The starting design is a 93-residue minibinder modelled against a DUF6894 domain-containing protein from Methylobacterium.

Target sequence: MARYFFDVHEAHSSIIDHEGVDCAEVSAVSEEALRALCEIAIDNPRKYLDQKLRIIVRDPGDEVVVTASLGLSLAWHAEDADARAA

Starting design: MELTRNLEINGIEVEITQDEDNNTLRVIIYDEKKKIHKERIEKLKDLKEKAPEIEIEYLPGGYIDVIFIYDPEKVSASRFLYAVLGRLLEVFN

In silico complex, binder last:
Amino acid sequence: MARYFFDVHEAHSSIIDHEGVDCAEVSAVSEEALRALCEIAIDNPRKYLDQKLRIIVRDPGDEVVVTASLGLSLAWHAEDADARAA
Amino acid sequence: MELTRNLEINGIEVEITQDEDNNTLRVIIYDEKKKIHKERIEKLKDLKEKAPEIEIEYLPGGYIDVIFIYDPEKVSASRFLYAVLGRLLEVFN
Repeated sequence: MARYFFDVHEAHSSIIDHEGVDCAEVSAVSEEALRALCEIAIDNPRKYLDQKLRIIVRDPGDEVVVTASLGLSLAWHAEDADARAA
Repeated sequence: MELTRNLEINGIEVEITQDEDNNTLRVIIYDEKKKIHKERIEKLKDLKEKAPEIEIEYLPGGYIDVIFIYDPEKVSASRFLYAVLGRLLEVFN
């Protein structure tokens, strides 16, 4: 069991975790990071079309052990024969 | 059950206390240098769909005390925490 610190970064803002969370193993850390990315993005998905959301997990020695990121893409597929002439 | 988290957002200390038994999430922002515009803090009220009660108190010293009482039928405690964190990223931007 070790304490891990979950920092959140996006284009112009960051959250630095000074408290940390006790985790039994590294696989639980990566699952929590992925969950956190999805939970933050679901409330404002269009924001992450233009920027990435990143979580960087640090161990007690201040070493990065996991980096996870989330970005979304959306493409309209127009039925427009003129598209090839433009 | 009550959990407390100590965070730093864009260099500003933030303390979040979550009381799941009372569907309450409290955010204390230590904006001592008054870097955050009140208009940005007030946008936290956009969470009213999930939290019918949102109280914001501007205290001496640049402290901002925000209390959310969220609707557990609309959002879990965990999901509400992450919704607030996402909004805080914008507030401090």

How does it sit? The binder's first strand runs alongside the target, with N6, E8 and the loop residue N10 making backbone hydrogen bonds to target S14, I16, H18 and E19. Binder L7 and I9 on that strand, and L85 and L89 on the second helix, gather around target I15. The second helix also lays Y82 against target A36, E39 and I40. Salt bridges join binder K50, R79 and E90 to target D43, E39 and K47, respectively.

All structures and binding effects here are computed, not measured, and may be mistaken. Each round edits the incumbent, the best design so far. Residues belong to the binder unless marked as the target's.

## Round 1: Position 7

What happens when L7→E puts an acid on the first strand?

Result: The edit is predicted to weaken binding, and the starting design stays. L7 rests against target I15 and D17. Glutamate loses the isoleucine contact and brings its negative charge near the aspartate. Lost hydrophobic packing and charge repulsion probably outweigh a new salt bridge from R5 to target D17.

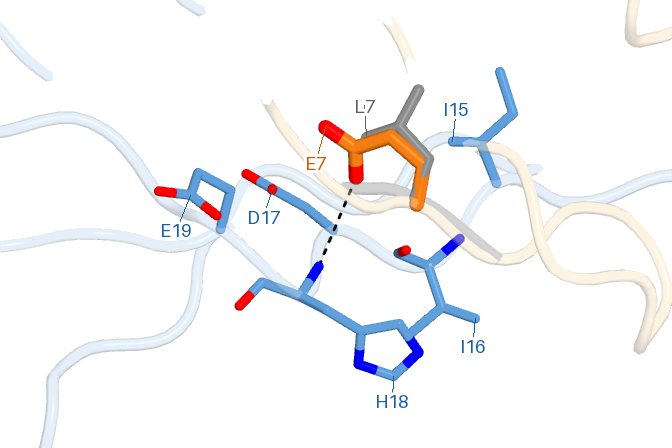
L7→E beside target I15, D17 and their neighbours, with the old side chain gray, the new one orange and target residues blue. In every panel, a dashed line is a polar contact in that particular model; the discussion ignores those that don't recur across predictions.

## Round 2: Positions 5 and 89

How does the design respond to R5→V on the first strand with L89→Y on the second helix?

Result: It is predicted to bind far more weakly, so neither edit is kept. R5 only grazes target E19 and V21, whereas L89 nestles among target E10, S13, S14 and I15. Tyrosine may be too bulky there, but the variant cannot be placed reliably, and either edit could be responsible.

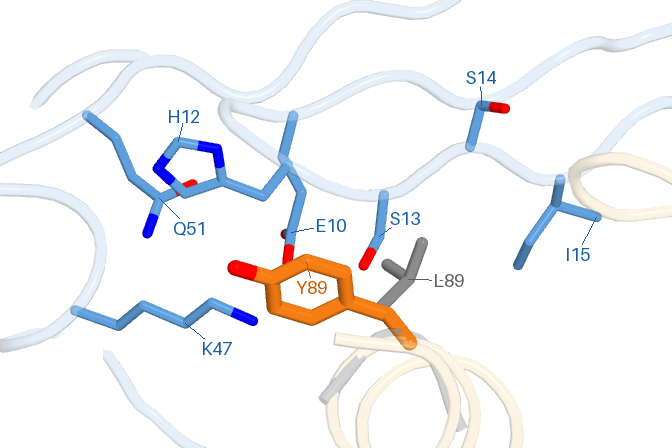
L89→Y, overlaid on the earlier pose, near target E10, S13, S14 and I15.

## Round 3: Positions 8 and 90

Suppose two acids are replaced, through E8→M and E90→Y. What follows?

Result: The pair is expected to reduce affinity sharply and is dropped. E8 hydrogen-bonds to target H18, while E90 hydrogen-bonds to target N44 and pairs with the charge of target K47. Removing both carboxylates plausibly costs these polar links, though no dependable model of the new complex confirms it.

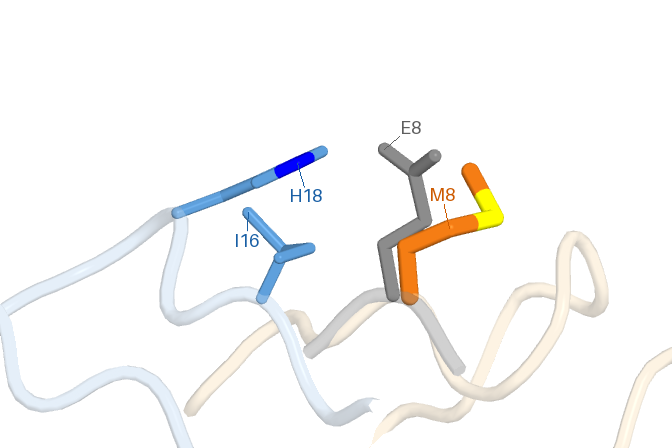
E8→M with target I16 and H18.

## Round 4: Positions 8 and 85

What about E8→V on the strand, together with L85→P in the second helix?

Result: These edits are predicted to destabilize the complex greatly, and the incumbent stands. The variant's placement is uncertain. Valine cannot reproduce the side-chain hydrogen bond from E8 to target H18. Proline lacks a backbone NH and may distort the helix where L85 meets target I15. Their shares of the loss are unknown.

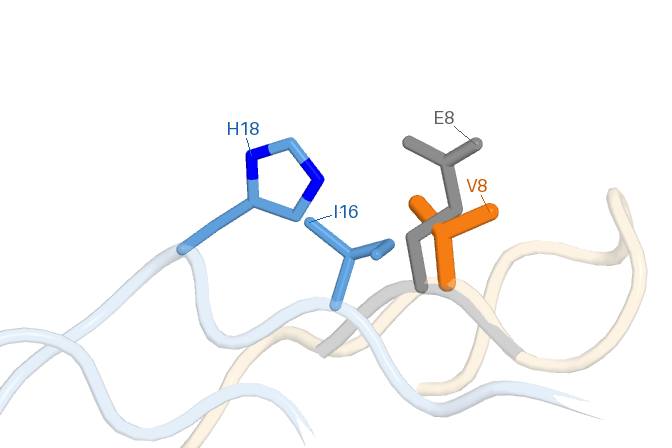
E8→V next to target I16 and H18.

## Round 5: Positions 9 and 18

What do I9→V on the first strand and Q18→L on the second do together?

Result: They are expected to enhance affinity, and both enter the incumbent. Valine, one carbon smaller, touches target I15 just as isoleucine does. Position 18 has no lasting contact with the target in either form. The contacts do not explain the gain, and neither edit can claim it alone.

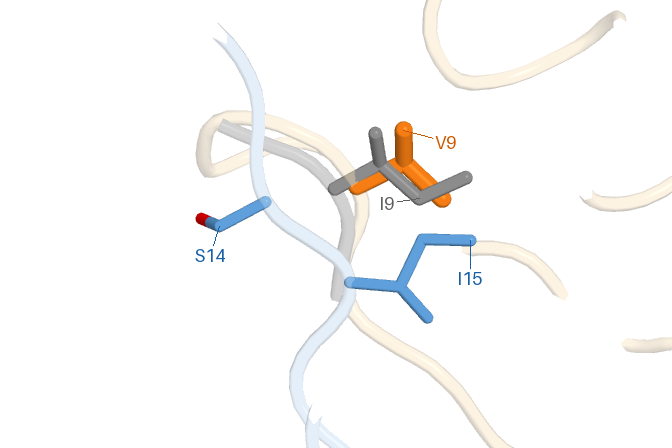
I9→V beside target S14 and I15.

## Round 6: Position 6

Does a positive charge on the first strand, N6→K, make a difference?

Result: Predicted binding is about the same, so N6 remains. Both residues hydrogen-bond to target H18 and E19 through the backbone, which may be why this side-chain exchange matters little.

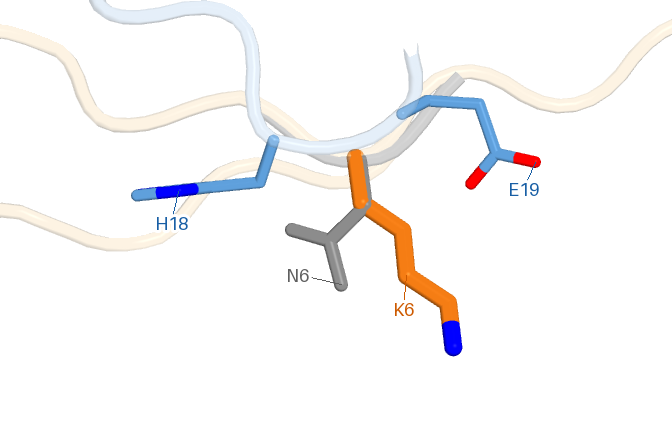
N6→K alongside target H18 and E19.

## Round 7: Positions 79 and 89

How does the second helix take R79→A combined with L89→E?

Result: The variant is predicted to bind much more weakly and is set aside. No trustworthy arrangement emerges for it. Alanine cannot keep the salt bridge from R79 to target E39, and glutamate would put a charge where L89 meets the target's hydrophobic I15 and acidic E10. Either change could be costly.

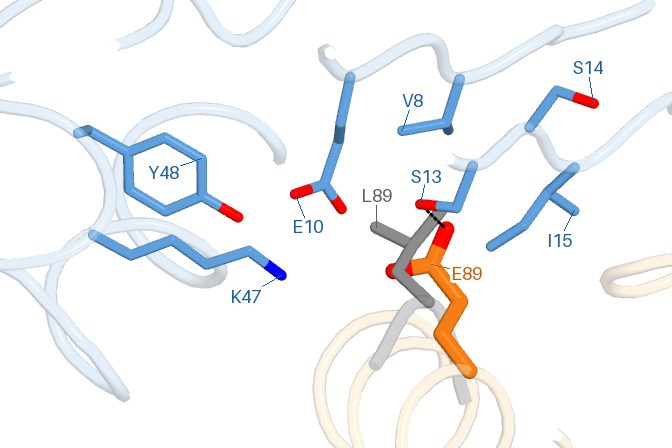
L89→E among target residues including E10, I15, K47 and Y48.

## Round 8: Position 10

What if N10→D turns the amide in the loop after the first strand into an acid?

Result: Affinity is expected to hold roughly steady, and the incumbent keeps N10. Aspartate has nearly the same shape and preserves the hydrogen bonds to target S13 and S14. N93 gains a hydrogen bond to target S13, with no evident net benefit.

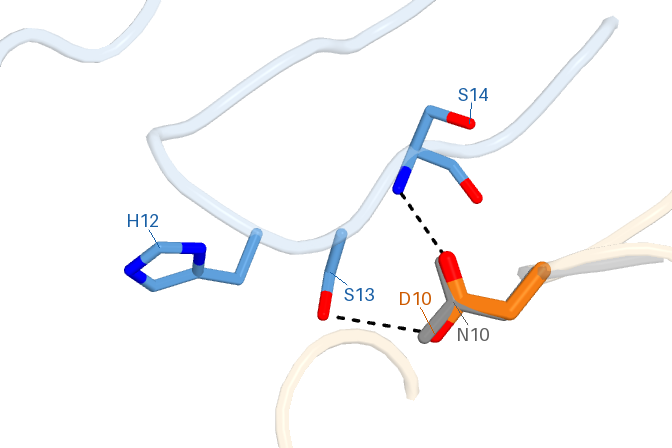
N10→D with target H12, S13 and S14.

## Round 9: Positions 10 and 90

What comes of glutamine at two sites, N10→Q and E90→Q?

Result: The pair is predicted to weaken binding greatly and is discarded. The longer Q10 keeps its backbone pairing with target S14 and reaches the backbone of target H12, but loses the hydrogen bond to target S13. Q90 still touches target K47, without the salt bridge or the hydrogen bond to target N44. R79 also ends up near the like-charged target R35. Any of these shifts may contribute.

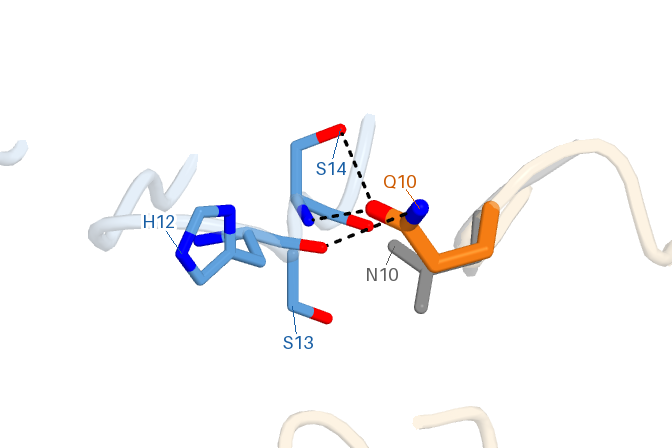
N10→Q near target H12, S13 and S14.

## Round 10: Position 77

Does removing a methyl group from the second helix, A77→G, matter?

Result: The complex is predicted to be about as stable as before, and A77 stays. Neither residue makes steady contact with the target, which fits the lack of effect.

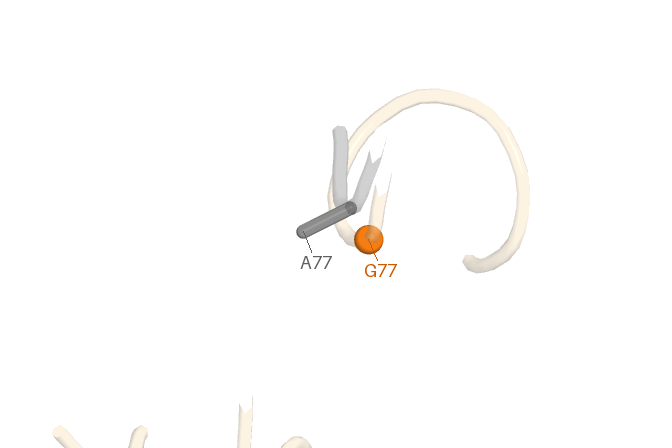
A77→G, with no target residue close enough to draw.

## Round 11: Position 79

What happens when R79→H exchanges a long, charged side chain for a compact ring?

Result: Expected affinity hardly moves, so R79 is retained. Histidine gives up the salt bridge to target E39, but lies against target E39 and I42 and hydrogen-bonds to target D43. Its backbone also bonds to target E39. These contacts may compensate for the lost charge pair.

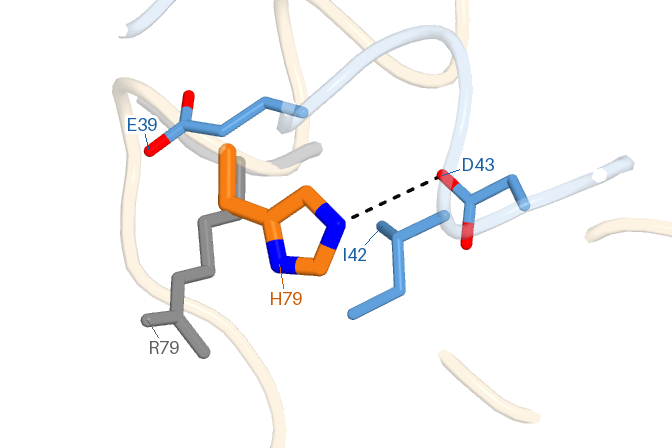
R79→H beside target E39, I42 and D43.

## Round 12: Positions 4 and 50

Now take T4→I on the first strand and K50→Y on the first helix. Which way does it go?

Result: The design is predicted to bind more tightly and becomes the incumbent. Position 4 only brushes target E19, before and after. At position 50, the salt bridge to target D43 gives way to a tyrosine that both hydrogen-bonds to that aspartate and leans on it. R87 also loses its salt bridge to target D43. The tyrosine's fit is a plausible source of the gain, but neither edit is tested alone.

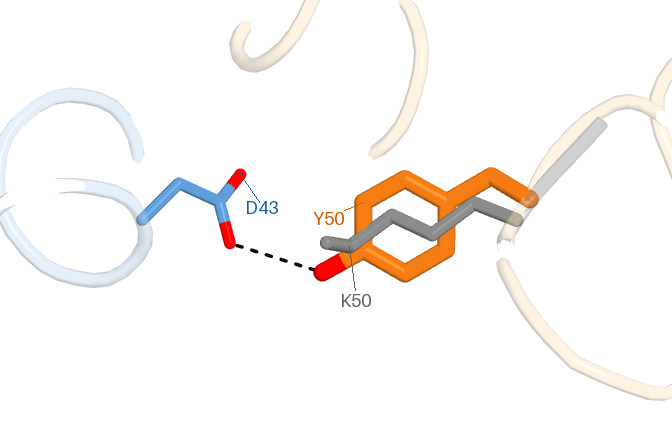
K50→Y with target D43.

## Round 13: Positions 6 and 86

What does extra bulk do, with N6→Y on the strand and G86→I on the second helix?

Result: It is predicted to destabilize the complex severely, and neither edit survives. I86 presses against target I40, which glycine scarcely reaches, and S78 gains a hydrogen bond to target E39. Y6 rests on target H18 but loses the backbone bond to target E19. Also gone are the hydrogen bonds from N10 to target S13 and from Y82 to target E32, along with Y50's packing against target D43. Such scattered losses suggest that the added bulk shifts the whole binder.

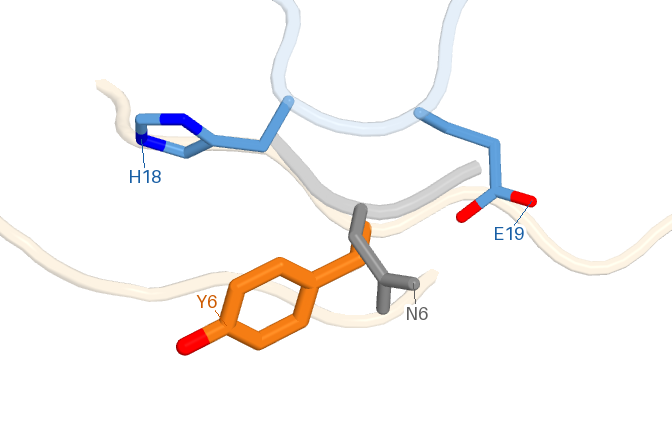
N6→Y next to target H18 and E19.

## Round 14: Position 82

What if Y82→N replaces an aromatic ring on the second helix with a small amide?

Result: The edit is predicted to strengthen binding and is carried forward. Tyrosine spans target A36, E39 and I40 and hydrogen-bonds to target E32. Asparagine touches only target A36 and E39, hydrogen-bonding to the latter, while R5 settles against target V21. A short polar side chain may let the binder sit more comfortably on this target helix.

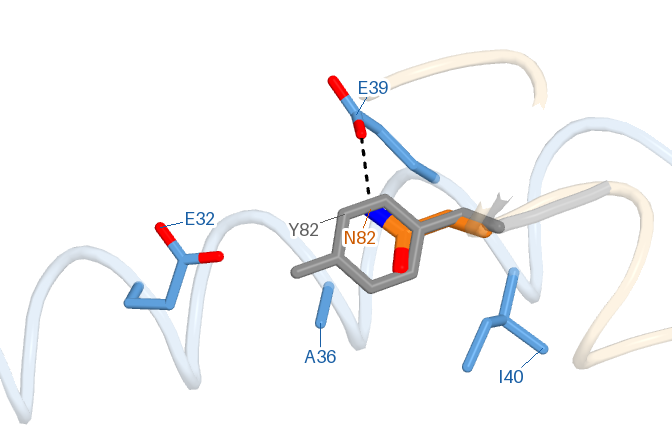
Y82→N with target E32, A36, E39 and I40.

## Round 15: Positions 82 and 90

How does the tyrosine fare in new company, as N82→Y with E90→Q?

Result: The combination is expected to reduce affinity, so the incumbent holds. Y82 regains its earlier contacts at the expense of the hydrogen bond to target E39. Q90 barely reaches target N44 and K47, losing its hydrogen bond and salt bridge, and R5 lets go of target D17 and V21. Round 14 suggests that the tyrosine contributes to the loss, leaving the cost of E90→Q uncertain.

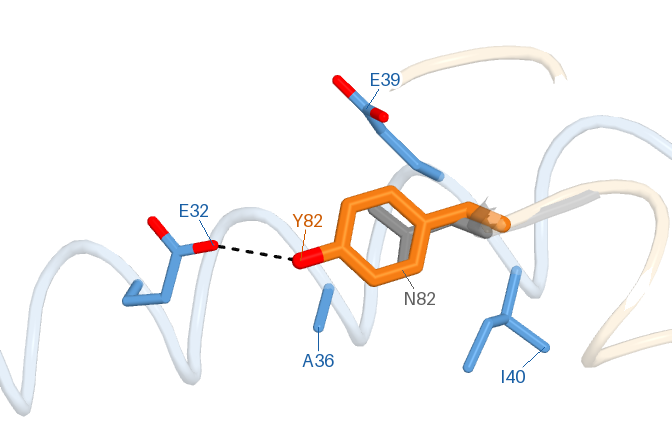
N82→Y beside target E32, A36, E39 and I40.

## Round 16: Positions 43 and 92

What should we expect from K43→L on the first helix and F92→A on the second?

Result: Together they are predicted to stabilize the complex, and both join the incumbent. Neither position steadily engages the target, before or after. Elsewhere, E90 loses its hydrogen bond to target N44 and approaches the like-charged target E10, while R5 leaves target V21. These contacts do not account for the gain, which might arise within the binder's own fold.

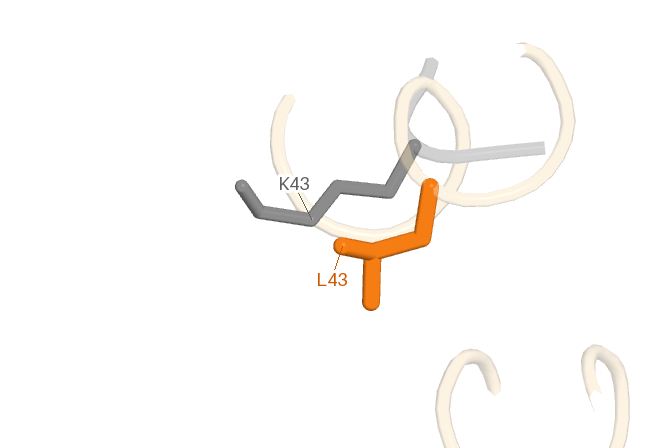
K43→L, with no target residue near enough to show.

## Round 17: Positions 5 and 79

What follows when two arginines go, through R5→F and R79→A?

Result: The edits are expected to reduce affinity greatly and are not adopted. In this incumbent, R5 forms a salt bridge with target D17, and R79 now pairs with target D43. Neither replacement can pair with an acid, a possible cause of the loss, although the variant's position on the target is unresolved.

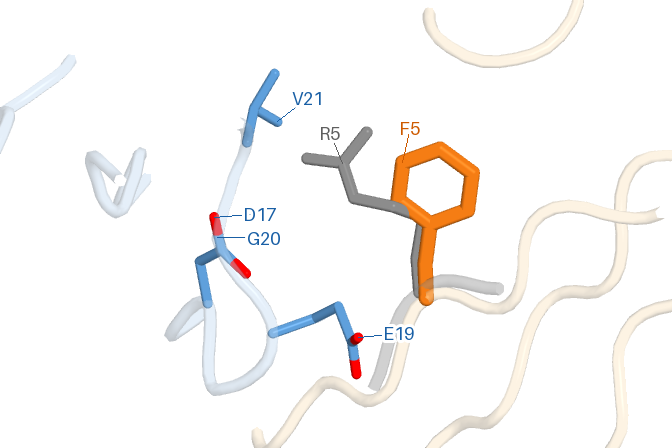
R5→F, superimposed on the earlier pose, with target D17, E19, G20 and V21.

## Round 18: Positions 5 and 6

And what of the neighbouring strand edits R5→Y and N6→T?

Result: This variant is predicted to bind far more weakly, leaving the incumbent in place. Tyrosine cannot supply R5's salt bridge to target D17. Threonine could in principle keep N6's backbone bonds to target H18 and E19, but without a reliable structure we cannot tell whether it does.

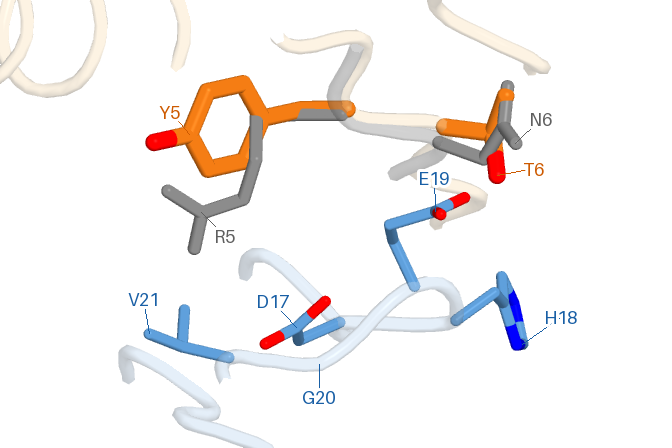
R5→Y and N6→T, laid onto the earlier pose, near target D17, H18, E19 and V21.

## Round 19: Position 48

Does K48→N, which takes a charge off the first helix, change anything?

Result: Predicted affinity is essentially unchanged, and K48 stays. Neither lysine nor asparagine has a persistent partner on the target, so there is apparently little to gain or lose.

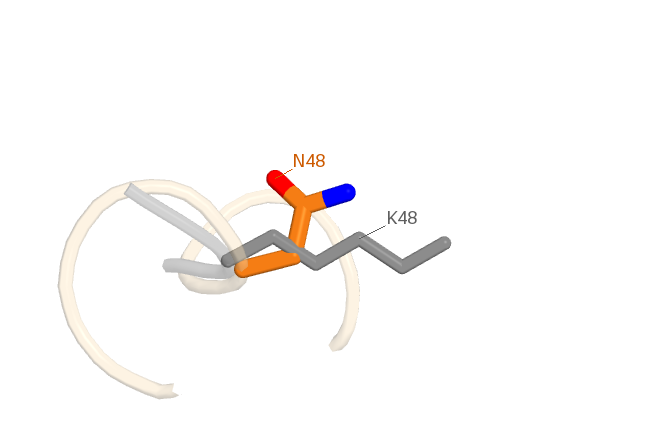
K48→N, with no target residue within drawing range.

## What this target wants

The best design is the incumbent from round 16, carrying T4→I, I9→V, Q18→L, K43→L, K50→Y, Y82→N and F92→A. It is predicted to bind far more tightly than the start, and its interface is modelled with confidence.

Final design: MELIRNLEVNGIEVEITLDEDNNTLRVIIYDEKKKIHKERIELLKDLKEYAPEIEIEYLPGGYIDVIFIYDPEKVSASRFLNAVLGRLLEVAN

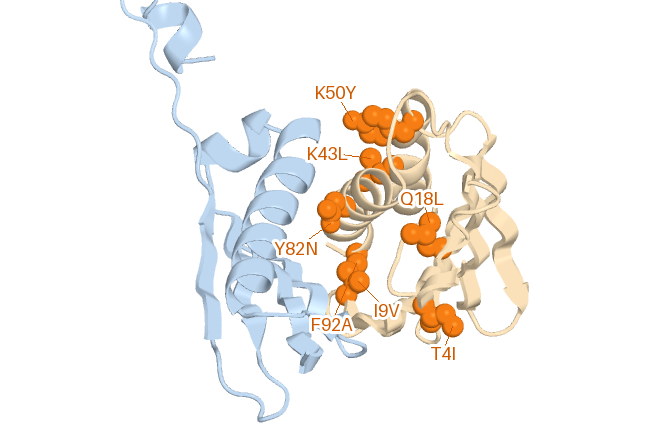
The whole final complex, with the target pale blue, the binder pale orange and the side chains that differ from the start as orange spheres.

The predictions favor a binder whose backbone at positions 6, 8 and 10 pairs with the target's stretch from S14 to E19. Position 6 accepts asparagine or lysine, and position 10 suits a short asparagine or aspartate that reaches target S13. Around target I15, they favor aliphatic side chains: L7, V9, L85 and L89.

Facing the target's acidic helix, the preference is for hydrogen-bond donors: asparagine over tyrosine at 82, arginine or histidine at 79, and tyrosine at 50, though that edit arrives with a partner. The favored design also keeps R5 opposite target D17, E8 beside target H18 and E90 opposite target K47.

The clearest thing to avoid is an acid at position 7, next to target D17. The other warnings come from paired edits and are less certain: proline at 85, bulk at 86, a charged or aromatic residue at 89, alanine at 79, and removal of the charges at 5, 8 or 90.